Q: The target is a CdiI immunity protein domain-containing protein from Pseudomonadota, possibly a single domain of it: MDDLSLLLTRFVSGEDTSLATADSLEVLLDEAYPDDEVVQNAVIALASYRPGGGPFLFDTSEIQRRLLRLRDYLSRRT

The starting design is a minibinder of 91 residues: MDEYEELARSMSEDELQETADELLDVLDERAAAAMEQFGEEIAEAAEEAEDDGRLERIYRRFNRRLERLYNRFWFEIRLLQRVLQEKRRRQ

How does it sit on the target?

A: The structures and binding changes here are computational predictions, not observations. The binder's three helices meet two kinds of surface. Binder Y4, L7, M11, T19, E22, L23, E76 and L80 gather around a hydrophobic target loop, P55, F56 and L57. Binder R30, R61 and R65 form salt bridges with an acidic target patch, D23, E26 and E31. Elsewhere, binder R72 rests on target I44, binder F73 covers target A47 and S48, and binder E29 pairs with target R50. Each candidate is compared with the template, meaning the best design so far.

Q: Does R30→Y with R64→K hurt binding?

A: Yes, it is predicted to hurt. Binder R30, in helix 2, pairs with target E26, while binder R64, in helix 3, has no stable partner. Tyrosine cannot supply that positive charge, a plausible cause, but the candidate has no reliably modelled position and the two changes cannot be separated.

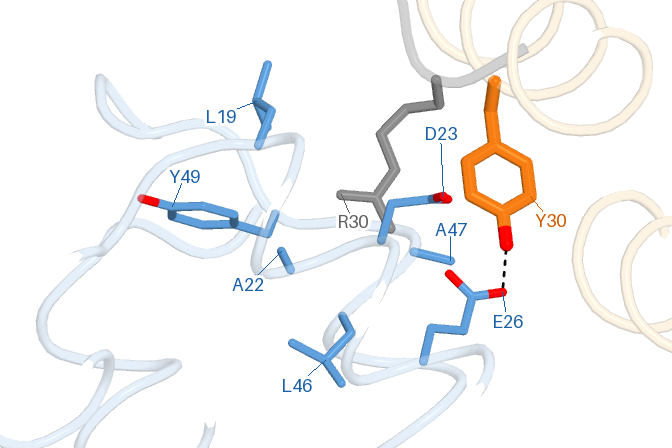
R30→Y near target D23, E26 and A47, with the old side chain gray, the new one orange and target residues blue. In every panel, a dashed line is a polar contact in that particular model; the discussion ignores those that don't recur across predictions.

Q: Does the Y4→D candidate outperform the template at binding?

A: Yes, it is predicted to, and it becomes the template. Either side chain at this helix 1 position lies against target F56. Meanwhile binder T19 gains contact with F56, and binder R30 gains hydrogen bonds to the backbone of target A47 and Y49. The smaller residue may let the binder settle differently.

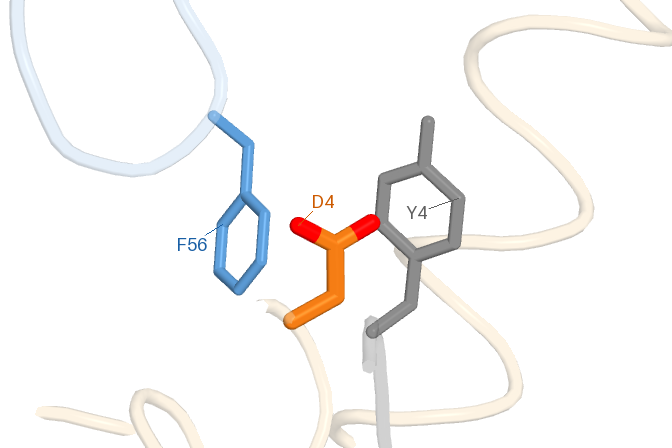
Y4→D beside target F56.

Q: Tell me if Q17→E compromises binding.

A: No, predicted binding is intact, though no better, so the template stays. Neither residue at this helix 2 position holds a contact with the target, which probably explains why the added charge matters little.

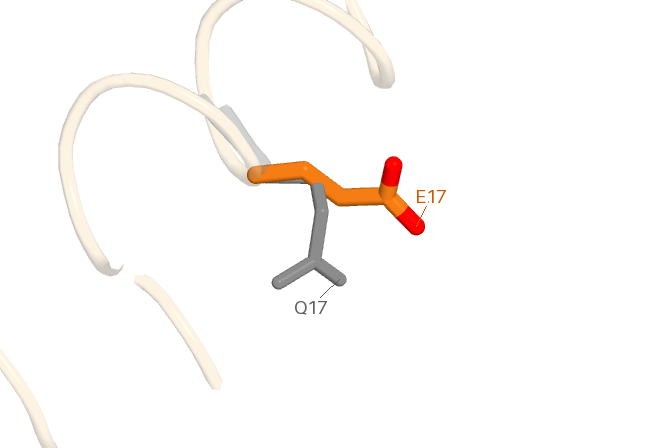
Q17→E, with no target residue near enough to show.

Q: What's the verdict on T19→S with R65→D?

A: Very unfavourable, with far weaker predicted binding. In the template, binder T19 touches target P55 and F56, and binder R65, in helix 3, pairs with target D23 and leans on V27. The candidate cannot be placed with confidence. Aspartate facing an acidic patch should be repelled, although losing threonine's methyl group at the loop may also contribute.

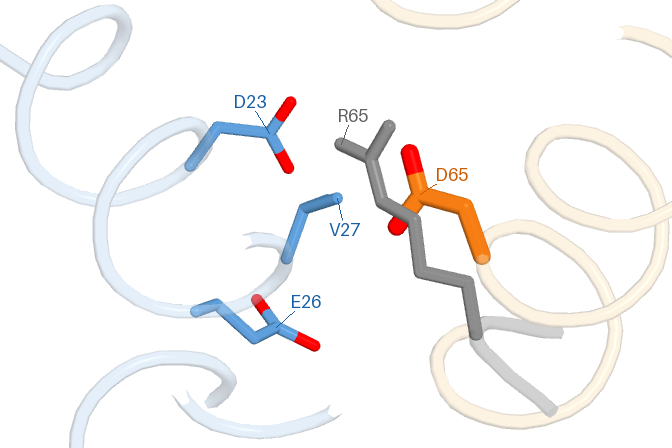
R65→D with target D23, E26 and V27.

Q: Does D4→Q with L23→P hurt binding?

A: Yes, modelled binding drops sharply, and no dependable arrangement emerges. Binder D4 meets target F56 in the template, while binder L23 nestles against both F56 and L57. Proline removes much of that hydrophobic side chain and tends to break helices, so damage to helix 2 is the likelier explanation, though it is not isolated.

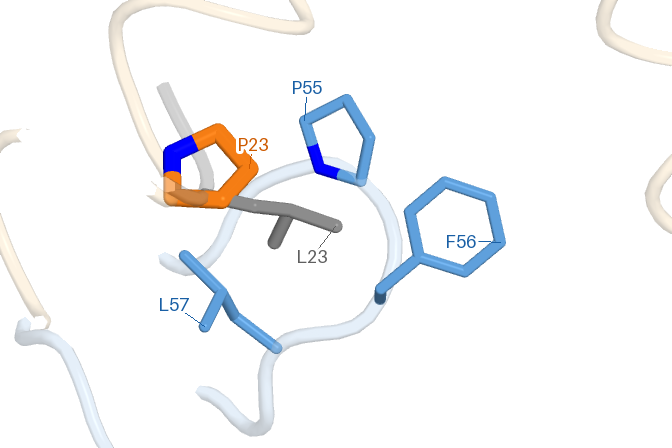
L23→P beside target P55, F56 and L57.

Q: Does the candidate with D4→N and E22→Q outperform the template?

A: No, they are predicted to perform alike, and the template stands. Binder N4 still touches target F56. In helix 2, binder Q22 keeps the contact with target L57 and trades glutamate's salt bridge to target R50 for a hydrogen bond to the backbone of G53. Neither negative charge appears essential when a similarly shaped amide replaces it.

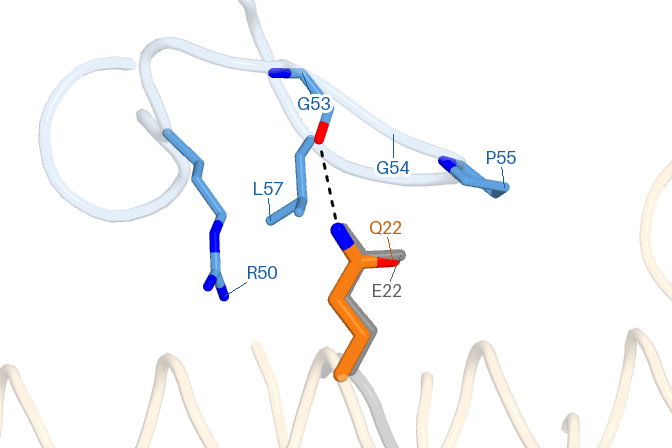
E22→Q with target R50, G53 and L57.

Q: Tell me if Q37→T with L80→A compromises binding.

A: It doesn't; it strengthens predicted binding, and both changes enter the template. Binder Q37, in helix 2, only grazes target V27, and binder L80, in helix 3, lies against target F56. Neither smaller replacement keeps a consistent contact, so the contacts don't explain the gain.

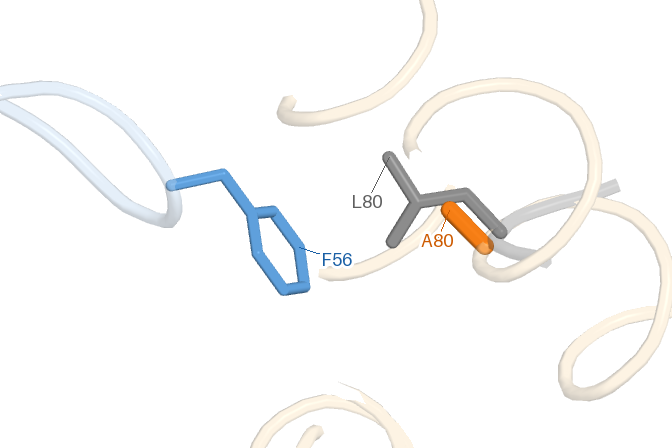
L80→A near target F56.

Q: What's the verdict on R68→K?

A: Unfavourable, with weaker computed binding. Binder R68, in helix 3, stretches across target E26, V43, I44 and A47, forming salt bridges with E26 and D30. Lysine instead pairs with target E37 and touches Q40 and I44. Positive charge alone seems insufficient, and arginine's broad, flat end may fit this surface better.

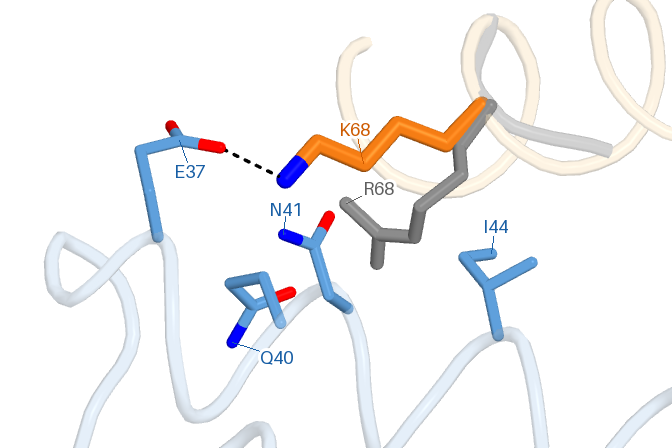
R68→K near target E37, Q40 and I44, with the old binder overlaid on the new pose.

Q: Does R68→Q with F73→S hurt binding?

A: Yes, severely in the prediction, which leaves the binder's placement uncertain. Glutamine cannot form binder R68's salt bridges with target E26 and D30. Serine lacks the ring that binder F73, further along helix 3, sets against target S48 and L57. Either loss, or both, could be responsible.

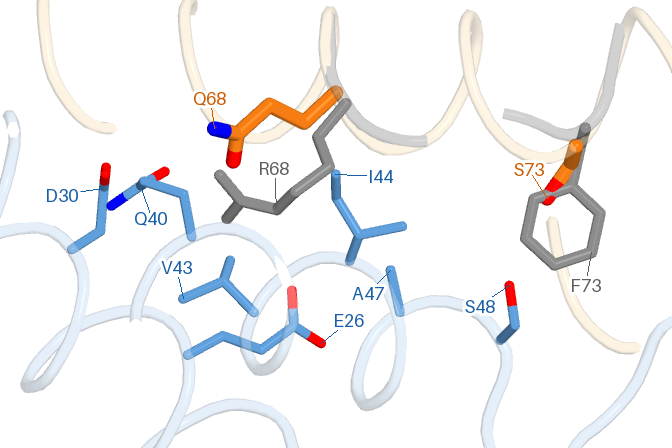
R68→Q and F73→S with target E26, D30, I44, A47 and S48.

Q: Does the candidate with E22→L and R68→F outperform the template?

A: No, it is predicted to underperform. Binder L22 sits against target R50 and L57, where glutamate only brushes the loop. Binder F68, however, meets just target D30, giving up arginine's salt bridges and its reach across V43, I44 and A47. Binder E29 also loses target R50. New contacts from binder R30 to target L19 and binder F73 to target A47 apparently don't compensate.

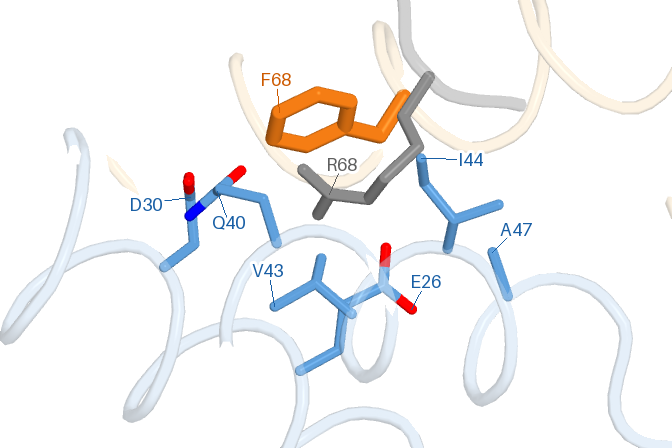
R68→F with target E26, D30, V43 and I44.

Q: Tell me if E29→D with R61→Y compromises binding.

A: Yes, predicted binding is compromised. Binder D29, in helix 2, keeps its charge but loses the salt bridge to target R50, presumably because it is shorter. Binder Y61, in helix 3, still touches target E31 but lacks arginine's salt bridge there and its contact with V27. Each change removes a charge pair, so neither can be singled out.

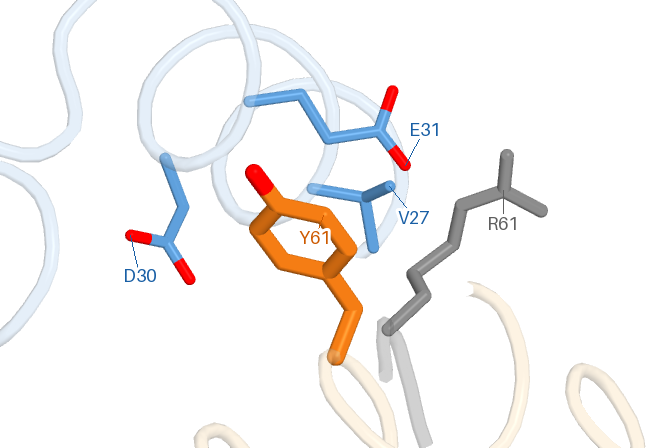
R61→Y with target V27, D30 and E31.

Q: What's the verdict on R68→Y?

A: Neutral. Modelled binding is essentially unchanged, and the template keeps arginine. Tyrosine loses the salt bridges but hydrogen-bonds to target E26 and still covers E26, V43 and I44. Target A47 gains contact with binder F73 and loses its packing with binder R30. Set beside lysine and phenylalanine, this suggests that a flat side chain with a hydrogen-bond donor matters more here than charge.

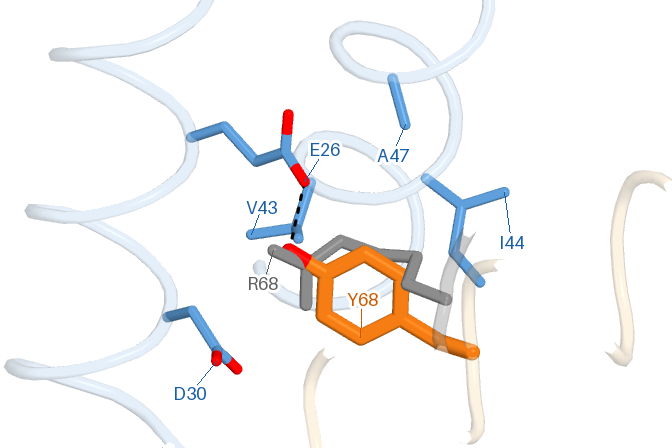
R68→Y with target E26, V43 and I44.

Q: Does M11→L with R30→A hurt binding?

A: Yes, binding is expected to weaken. Binder L11, in a loop, touches target P55 as methionine does. Binder R30, though, pairs with target D23 and E26 and hydrogen-bonds to the backbone of L46, A47 and Y49, whereas alanine merely skims E26 and A47. That lost network is the likelier cause. Binder R65 also gains a salt bridge to target D30, while binder R61 stops resting on target E31.

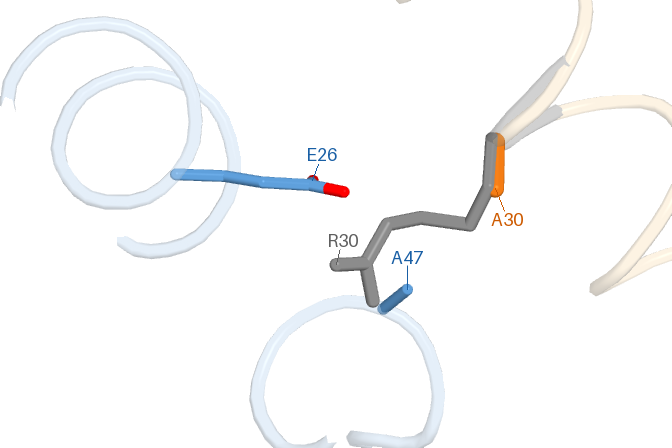
R30→A near target E26 and A47, with the old binder overlaid on the new pose.

Q: Does the candidate with E29→W and L69→W outperform the template?

A: No, it falls far short in predicted binding. Binder W29 touches target L19 in place of the salt bridge to R50. In helix 3, binder W69 presses on target A47, which leucine hardly reaches, and binder R30 loses its pairing with target E26. The bulky rings may gain contact at the expense of the polar network.

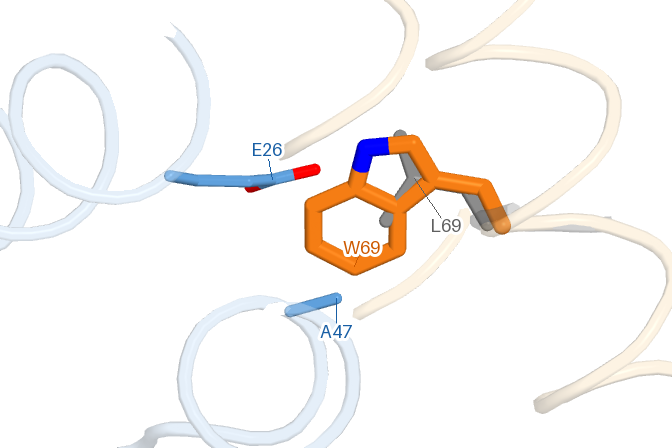
L69→W with target E26 and A47.

Q: Tell me if L69→I with E76→L compromises binding.

A: It doesn't; computed binding strengthens, and this becomes the template. Binder I69 gives up a faint contact with target A47. Binder L76, in helix 3, meets target F56 as glutamate does, but offers the ring a hydrophobic partner. That may explain the gain, though the changes come together. It arrives despite lost interactions between binder E29, R61 and R72 and target R50, E31 and S48, respectively.

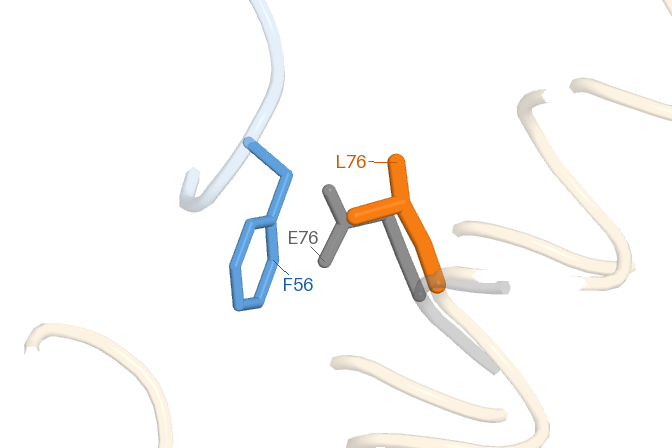
E76→L beside target F56.

Q: What's the verdict on A33→L with M35→E?

A: Unfavourable, as predicted binding weakens. Both lie in helix 2. Binder L33 reaches target L19 and D23, where alanine just grazes D23, and position 35 has no lasting contact either way. Binder R65 gains target V27, but binder R64 and R72 stop resting on target D30 and I44. The extra bulk may shift helix 3's fit, although an indirect effect of the glutamate is possible.

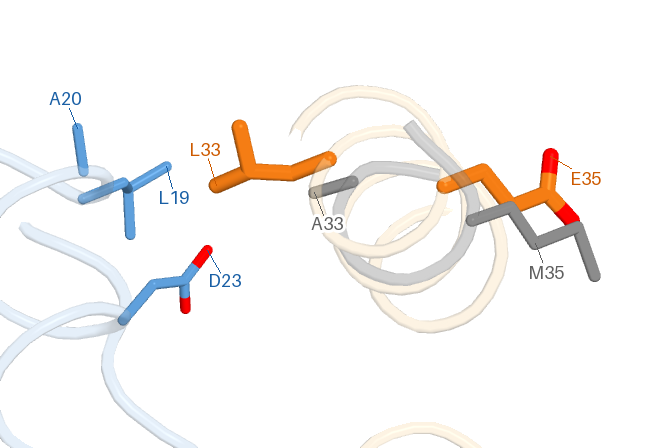
A33→L and M35→E with target L19, A20 and D23.

Q: Does R64→Y with F73→K hurt binding?

A: Yes, the predicted loss is large, with no trustworthy bound arrangement. In this template, binder R64 forms a salt bridge with target D30, and binder F73 lies against target L57. Tyrosine removes a charge beside an acid, and lysine adds one beside a hydrophobic residue, so both look poorly matched.

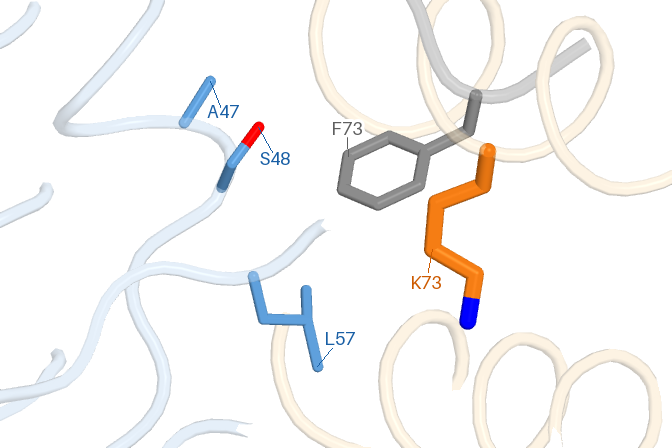
F73→K with target A47, S48 and L57.

Q: Does the candidate with I69→L and R72→H outperform the template?

A: Yes, it is predicted to, and both changes are kept. The restored binder L69 lightly touches target I44 and A47, and binder H72, in helix 3, rests on I44 as arginine does. Binder E29 regains target R50, and binder R61 meets target D30 and E31. Binder E22 loses its salt bridge to R50, and binder V26 loses target R50 and L57. A compact ring may suit I44, but histidine's share is not isolated.

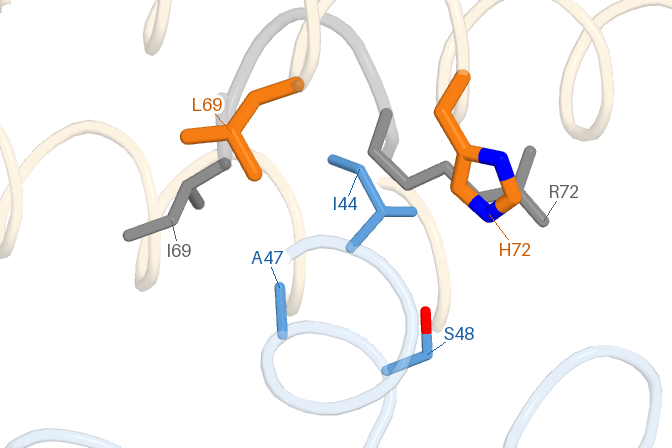
R72→H and I69→L with target I44, A47 and S48.

Q: Which design comes out best overall?

A: That last template, which carries Y4→D, Q37→T, R72→H, E76→L and L80→A. It is predicted to bind far better than the start, with a confidently modelled interface.

Its sequence is: MDEDEELARSMSEDELQETADELLDVLDERAAAAMETFGEEIAEAAEEAEDDGRLERIYRRFNRRLERLYNHFWFLIRLAQRVLQEKRRRQ

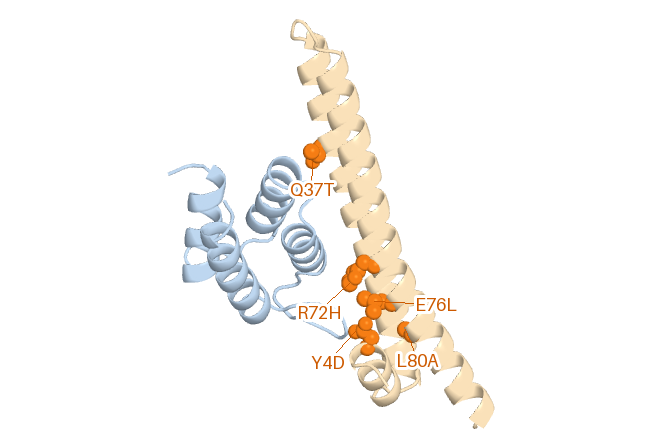
The whole final complex, with the target pale blue, the binder pale orange and side chains that differ from the start as orange spheres.

Q: What does this target want from a binder?

A: The predictions favor largely hydrophobic cover for target P55, F56 and L57, supplied by binder L7, M11, T19, L23 and L76, with D4 and E22 alongside. They favor binder F73 over target A47 and S48, and the best design sets binder H72 on target I44. Larger is not always better: aspartate beats tyrosine at binder position 4, and positions 37 and 80 benefit from shrinking together.

For the target's acidic surface, they favor arginines. In the final model, binder R30 pairs with target D23 and E26, R65 with target E26, R61 with target D30, and R64 and R68 with target E37. Partners shift between templates, and position 68 also tolerates tyrosine. Binder E29 offers an acid long enough to reach target R50.

The predictions disfavor lysine at binder position 68. From paired changes, and so less certainly, they also argue against removing the other arginines at this surface, an acid at 65, proline at 23, a polar replacement for F73, and added bulk at 29, 33 or 69.